The binder covers a face of acylphosphatase where a glycine-rich loop runs into a helix bearing two tyrosines, with arginines set in and around the patch. The binder is a miniprotein of 86 residues. Every structure, outcome and binding effect described here is computed, and none is measured.

Target sequence: MSKVCIIAWVYGRVQGVGFRYTTQYEAKKLGLTGYAKNLDDGSVEVVACGDEGQVEKLMQWLKSGGPRSARVERVLSEPHHPSGELTDFRIR

Starting binder: SRVFKMVDHDGEEYEIEVDESEENLPHYTILKSLEKNGVEPTNKTIDRIFDRLAEKMEKEGNYDLEFVMKMLPIVIERVIEELRSQ

Co-folded model of the target and the binder:
């Protein structure tokens, strides 16, 4: 019912292992919009917007380790206010 | 399970072990194809393949695994050609 946005930064072995692709797949199943973006420090930035319960499910999935191919060491997250409308979940 | 040698974003080598249960997923298919073609499996190259795959999914509006796996050999071949032409 309520719509929220969260930005998260995922640290660990999360680039080159299909992490962004798998995160996109999971987010679309949950009806979420946003993106997963590789950062220069080797982390992945994840913005997820949608139903509060579904956003929390995605965040719990990331914190519990994400896809098996990745090694998630730490997830930092906070509320997010995107500057524009996010109409899909994209890989950046 | 199979063991693949990888190269991270800092150029450091590491190994991953990939279970047979993952052999029909995109990441495993990419690793096998790069190995078969003698292409170094750097994080940059693997993510470039995923970026091109994402472009195909968005353009066609199709995110099903079946479509992804069908497009994957085409995307891999093109990325390898680009790397070799540099």
């Amino acid at each position: 019912m309520s719509k929220v946005c969260i930005i998260a930064w995922v640290y660990g072995r999360v680039q080159g292992v299909g992490f962004r692709y798998t995160t996109q797949y999971e987010a679309k199943k949950l009806g979420l919009t946003g993106y997963a973006k590789n950062l220069d420090d080797g982390s992945v930035e994840v913005v997820a917007c949608g139903d509060e319960g579904q956003v929390e499910k995605l965040m719990q999935w990331l914190k519990s380790g994400g896809p098996r191919s990745a090694r998630v060491e730490r997830v930092l997250s906070e509320p997010h206010h995107p500057s524009g409308e996010l109409t899909d979940f994209r890989i950046r | 399970s199979r063991v693949f040698k990888m190269v991270d974003h800092d150029g450091e080598e590491y190994e991953i072990e990939v279970d047979e249960s993952e052999e029909n997923l995109p990441h495993y298919t990419i690793l096998k194809s790069l190995e078969k073609n003698g292409v170094e499996p750097t994080n940059k190259t693997i993510d470039r393949i995923f970026d091109r795959l994402a472009e195909k999914m968005e353009k066609e509006g199709n995110y099903d695994l079946e479509f992804v796996m069908k497009m994957l050999p085409i995307v891999i071949e093109r990325v390898i050609e680009e790397l070799r032409s540099q």

The first mutant has phenylalanine in place of both Tyr14 and Pro26 of the binder, and it scores far below the start. In the starting design, Tyr14 on the second strand lies against target Arg13, and Pro26 in the first helix meets target Tyr21. The mutant cannot be placed reliably on the target. A large ring may not fit where proline sits, but the lost hydroxyl at position 14 could also matter.

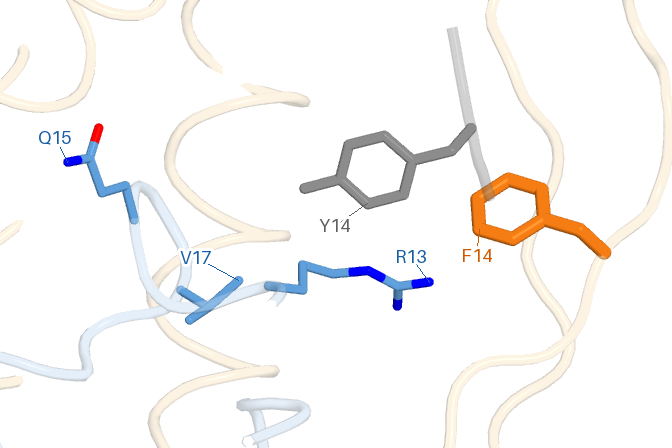
Phenylalanine in place of Tyr14, overlaid on the earlier pose near target Arg13, Gln15 and Val17, with the old side chain gray, the new one orange and target residues blue. These views use one predicted model apiece and draw its polar contacts as dashes; the description keeps to bonds found in a majority of the models.

A mutant with glutamine in place of both Asn43 and Ile46, glycine in place of Ala54 and lysine in place of Leu65 scores below the start. Both glutamines, in the second helix, stay against the target's glycine-rich loop, and Gln46 adds a hydrogen bond to the backbone of target Gly16. Gly54, however, only grazes target Ile91, and Lys65 finds no lasting partner. Thinner packing and a more flexible helix may outweigh the added bond.

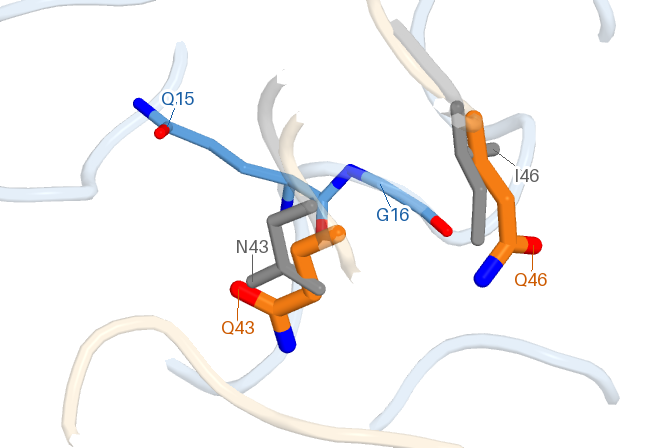
Glutamine in place of Asn43 and Ile46, beside target Gln15 and Gly16.

With asparagine in place of Phe50 and tyrosine in place of Glu58, the binder scores far below the start. Both positions are in the second helix, where Phe50 covers target Gly18 and Tyr21 and Glu58 forms a salt bridge with target Arg90. The mutant gives up a broad nonpolar surface and a charge pair at once, and its binding position is uncertain.

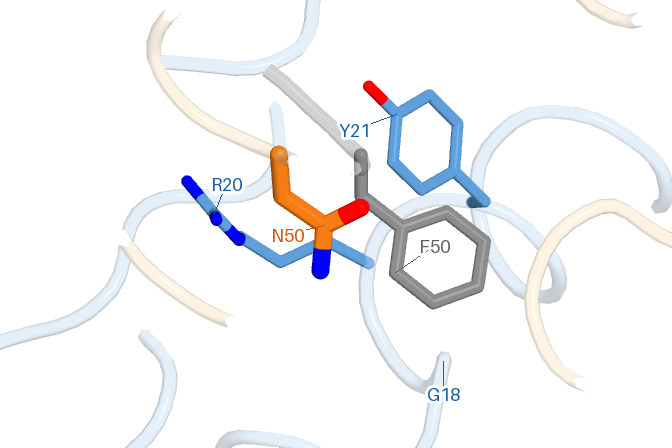
Asparagine in place of Phe50, with target Gly18, Arg20 and Tyr21.

Tryptophan in place of both Ile16 and Asp19, leucine in place of Asp47 and phenylalanine in place of Tyr63 together score far below the start. Originally, Asp19 pairs with target Arg68, Asp47 bonds to target Gly16, Arg20 and Asn38, and Tyr63 hydrogen-bonds to target Asp88. The replacements lack the carboxylates and hydroxyl suited to those partners. No dependable complex emerges, and the loss cannot be assigned to one substitution.

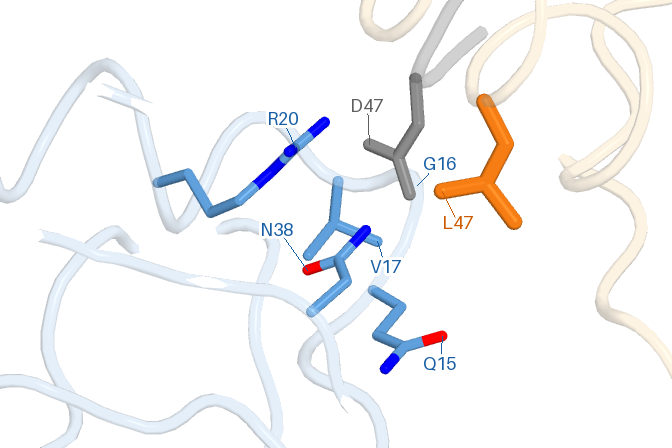
Leucine in place of Asp47, among target Gln15, Gly16, Val17, Arg20 and Asn38.

Lysine in place of His27, combined with glutamate in place of Tyr63, also scores far below the start. His27, in the first helix, bonds to the backbone of target Gly16 and touches target Val17, while the loop residue Tyr63 rests on target Gln24 and Lys28. Flexible charged chains may be poor stand-ins for these rings, though the mutant's placement is too uncertain to show what they do.

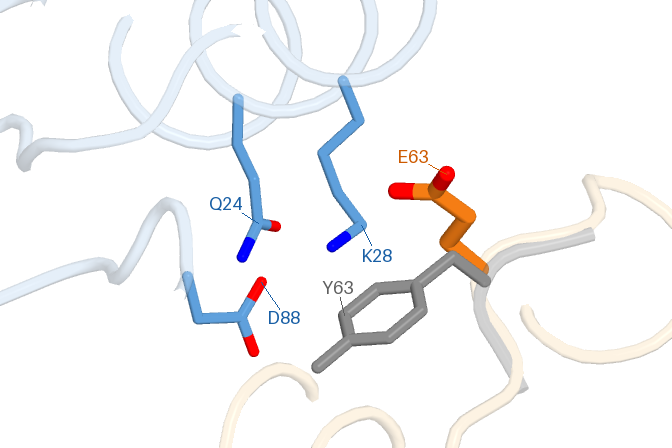
Glutamate in place of Tyr63, overlaid on the earlier pose beside target Gln24, Lys28 and Asp88.

Tryptophan in place of Leu65, in the third helix, scores below the start. Leucine only brushes target Tyr21, whereas tryptophan reaches target Tyr25. Other packing appears too, but binder Tyr63 leaves target Gln24 and binder Ser21 loses its hydrogen bond to target Arg68. The large ring seems to rearrange the interface at a net cost.

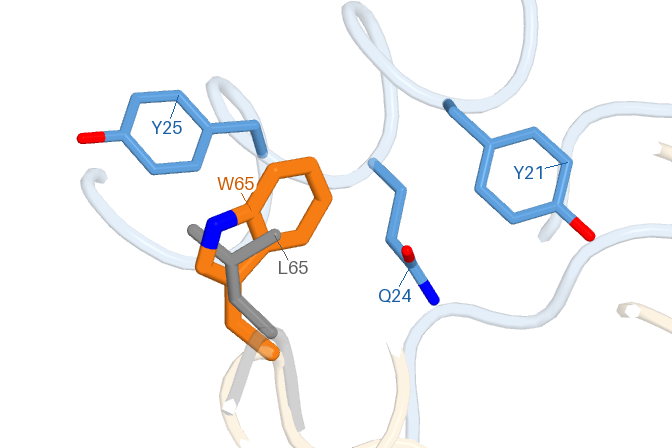
Tryptophan in place of Leu65 near target Tyr21, Gln24 and Tyr25, with the old binder overlaid on the new pose.

Glutamine in place of Ile16, on the second strand, scores above the start and becomes the best design so far. Isoleucine hardly reaches target Arg13, while glutamine settles against target Ser69, although the bond from binder Ser21 to target Arg68 is lost. In this setting, a longer polar side chain may be a better match for the target's loop.

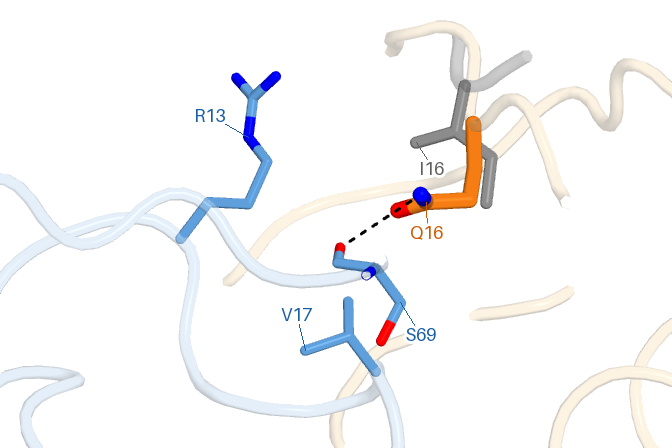
Glutamine in place of Ile16, with target Arg13, Val17 and Ser69.

With Gln16 carried forward, tyrosine in place of His27 and asparagine in place of Phe50 score far below the best design so far. His27 contacts target Gly16, Val17 and Ser69, and Phe50 covers the adjoining target Gly18 and Tyr21. The mutant has no well-defined position on the target. Both mutants containing Asn50 fare this way, which casts suspicion on it, but neither tests it alone.

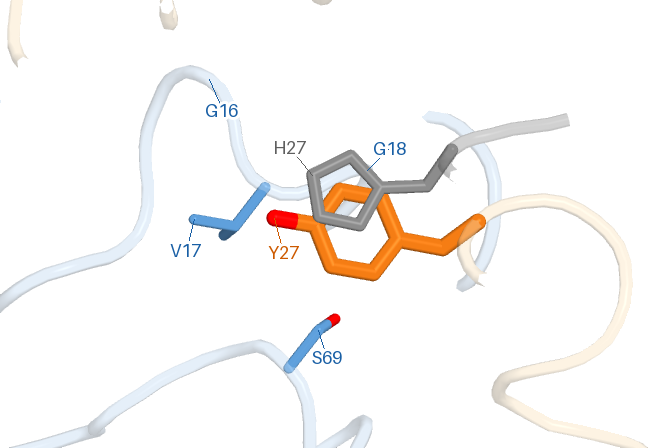
Tyrosine in place of His27, near target Gly16, Val17, Gly18 and Ser69.

The mutant with isoleucine in place of Val68 scores far below the best design so far. Either side chain reaches from the third helix to target Tyr21, but with isoleucine, binder Met57 loses touch with that ring. The extra carbon may crowd its neighbours, although such modest contact changes do not explain the size of the drop.

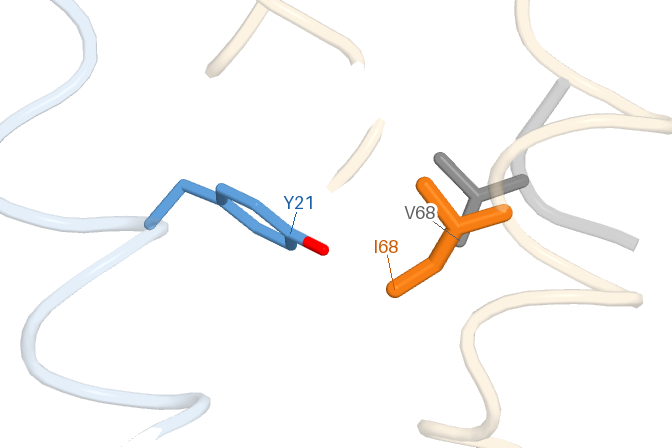
Isoleucine in place of Val68, beside target Tyr21.

Putting valine in place of Tyr63 gives a mutant that scores below the best design so far. Valine keeps the contact with target Lys28, but loses the packing against target Gln24 and the hydrogen bond to target Asp88. Tyrosine's length and hydroxyl apparently let one residue span the target's helix and a nearby loop.

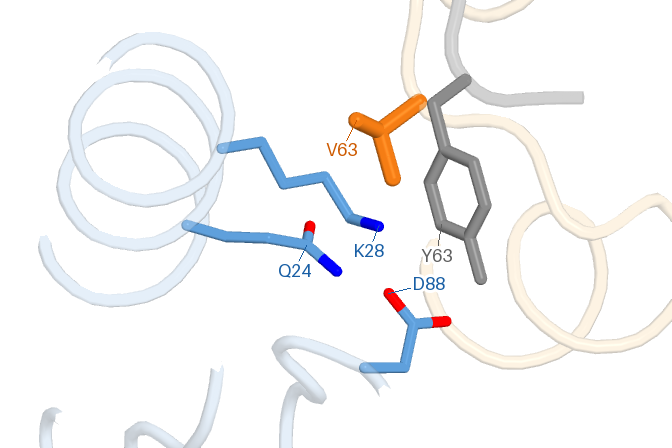
Valine in place of Tyr63, with target Gln24, Lys28 and Asp88.

Lysine in place of Asp51, in the second helix, scores far below the best design so far. Aspartate forms a salt bridge with target Arg20. Lysine makes no consistent contact with the target, and the binder shifts position. The likely cause is that an attraction has given way to a repulsion between positive charges.

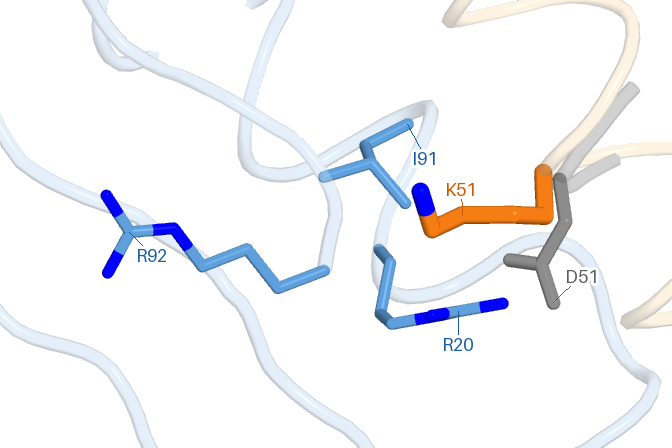
Lysine in place of Asp51, near target Arg20, Ile91 and Arg92.

Glutamate in place of Asp47 and threonine in place of Phe50 together score above the best design so far, and both are carried forward. Glu47 keeps the hydrogen bond to target Asn38 and lies against target Gln15, giving up aspartate's bonds to target Gly16 and Arg20. Thr50 touches target Arg20 and Tyr21 and hydrogen-bonds to the latter. Elsewhere, binder Gln16 gains a bond to the backbone of target Val17 and binder Glu22 one to target Tyr25, while binder Met57 and Val68 leave target Tyr21. The new polar contacts may repay the lost packing, but the gain belongs to the pair of substitutions.

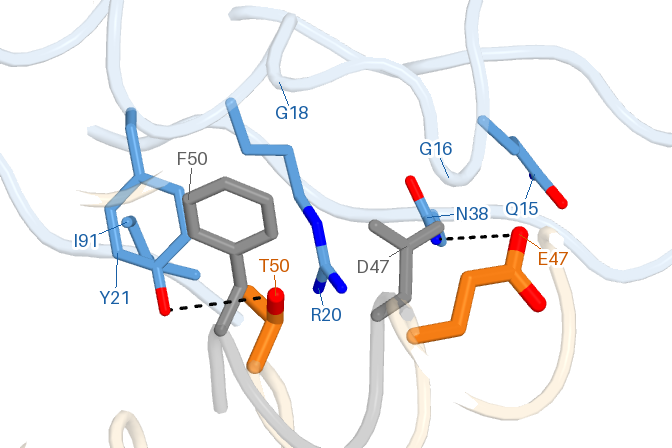
Glutamate in place of Asp47 and threonine in place of Phe50, with target residues including Gln15, Arg20, Tyr21 and Asn38.

On this background, isoleucine in place of Gln16 scores far below the best design so far. Isoleucine still touches target Ser69, but it cannot reproduce glutamine's hydrogen bonds to the backbone of target Val17 and Ser69. The binder's first helix also loses its bonds to target Thr22 and Tyr25. The amide therefore appears to help hold this particular arrangement together.

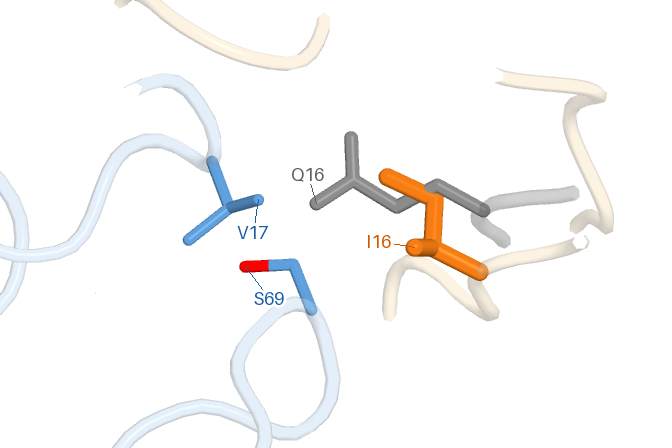
Isoleucine in place of Gln16, beside target Val17 and Ser69.

With aspartate in place of Glu22, in the first helix, the binder scores far below the best design so far. Glutamate lies against target Tyr25 and hydrogen-bonds to it, whereas aspartate pairs with target Arg68. Binder Glu23 also parts from target Thr22. Since the charge is unchanged, reach is probably what matters, and the new salt bridge does not compensate.

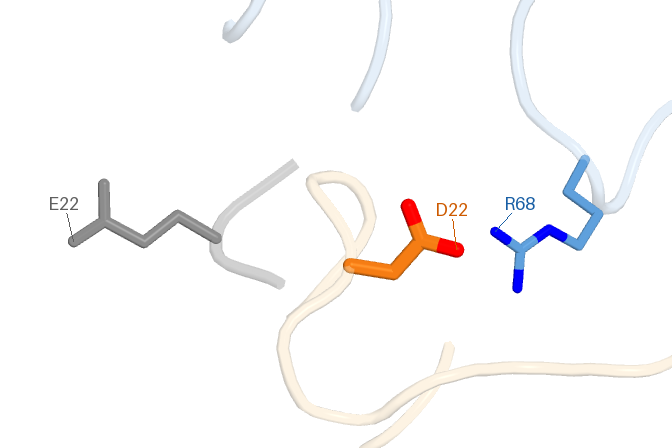
Aspartate in place of Glu22 near target Arg68, with the old binder overlaid on the new pose.

Phenylalanine in place of Thr50 scores far below the best design so far. The ring again covers target Gly18 and Tyr21, and binder Met57 returns to that tyrosine. Threonine's hydrogen bond disappears, however, along with those from binder Gln16 to the target backbone and from binder Glu22 to target Tyr25. With these neighbours, the larger residue seems to disturb polar contacts well beyond its own position.

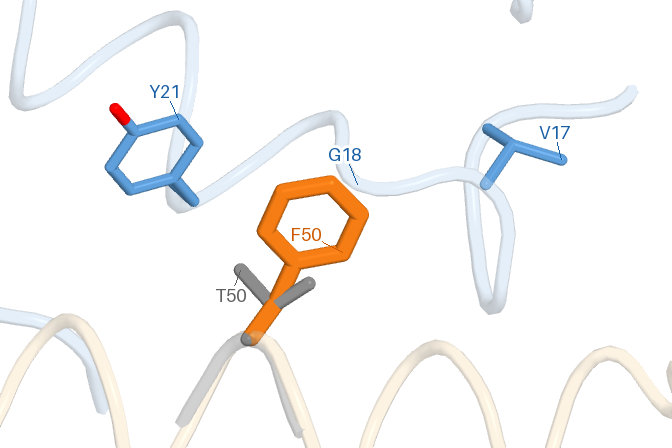
Phenylalanine in place of Thr50 near target Val17, Gly18 and Tyr21, with the old binder overlaid on the new pose.

A mutant combining isoleucine in place of Gln16, glutamate in place of Asn43, valine in place of Ile46 and phenylalanine in place of Thr50 scores above the best design so far, and all four are kept. Glu43 and Val46 both rest on target Gly16, though asparagine's bond to the backbone of target Gln15 is gone. Ile16 touches target Ser69, and Phe50 covers target Gly18 and Tyr21. Binder Met57, Glu58 and Tyr63 gain packing against target Tyr21, Arg90 and Lys28, respectively.

Ile16 and Phe50 are each very costly when introduced alone into the same parent, so their value depends on context. The smaller Val46 may let the helix settle with phenylalanine in place, making glutamine's bonds less necessary, but no mutant separates its effect from that of Glu43.

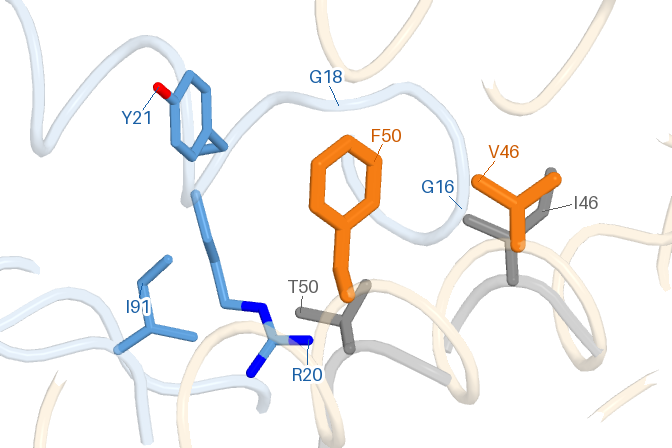
Phenylalanine in place of Thr50 and valine in place of Ile46, with target Gly16, Gly18, Arg20, Tyr21 and Ile91.

Tyrosine in place of His27, together with leucine in place of Met57, scores far below the best design so far. His27 hydrogen-bonds to the backbone of target Val17, whereas tyrosine touches target Val17 and Ser69 without that bond. Leu57, in the second helix, scarcely reaches target Tyr21, which the longer methionine lies against. Either loss could account for the result.

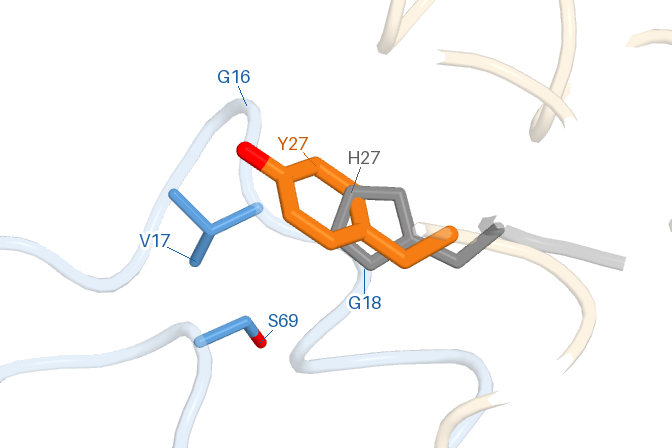
Tyrosine in place of His27, shown with target Gly16, Val17, Gly18 and Ser69.

The best design overall is the mutant carrying Ile16, Glu43, Val46, Glu47 and Phe50. It scores far above the start, and its interface is predicted with confidence. Because positions 16 and 50 return to their original residues, its only net changes are glutamate in place of Asn43, valine in place of Ile46 and glutamate in place of Asp47.

Final sequence: SRVFKMVDHDGEEYEIEVDESEENLPHYTILKSLEKNGVEPTEKTVERIFDRLAEKMEKEGNYDLEFVMKMLPIVIERVIEELRSQ

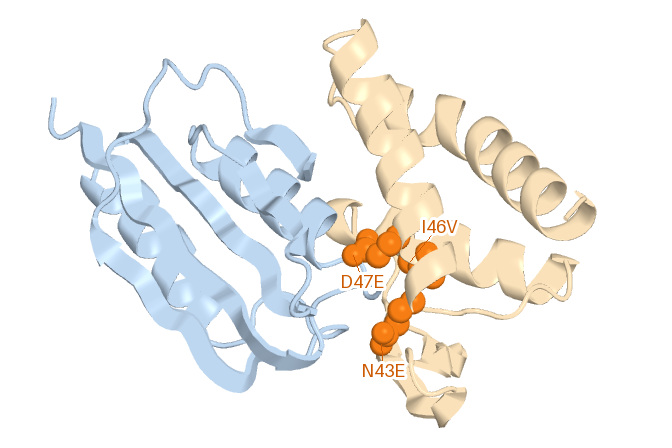
The final complex, with the target pale blue, the binder pale orange and the side chains that differ from the start shown as orange spheres.

The predictions favor a binder whose second helix lies close along the target's glycine-rich loop and offers acidic side chains to target Arg20. In the best design, Glu43 and Val46 cover target Gly16, Glu47 bonds to target Gly16, Arg20 and Asn38, and Asp51 also pairs with that arginine. His27 supplies a compact ring that hydrogen-bonds to the same loop's backbone. Target Tyr21 is met by the nonpolar binder residues Pro26, Phe50, Met57 and Val68. Around this centre, the predictions favor the reach of glutamate at binder position 22, facing target Tyr25, and tyrosine at position 63, spanning target Gln24, Lys28 and Asp88.

The changes to avoid in the binder are a positive charge at 51, a shorter side chain at 22 or 63, and added bulk at 65 or 68. Replacing His27 or introducing Asn50 also looks unfavorable, though only combined substitutions support this. Positions 16 and 50 are best chosen together with their neighbours: the predictions favor glutamine and threonine alongside Asn43, Ile46 and Glu47, and place isoleucine and phenylalanine higher still alongside Glu43, Val46 and Glu47.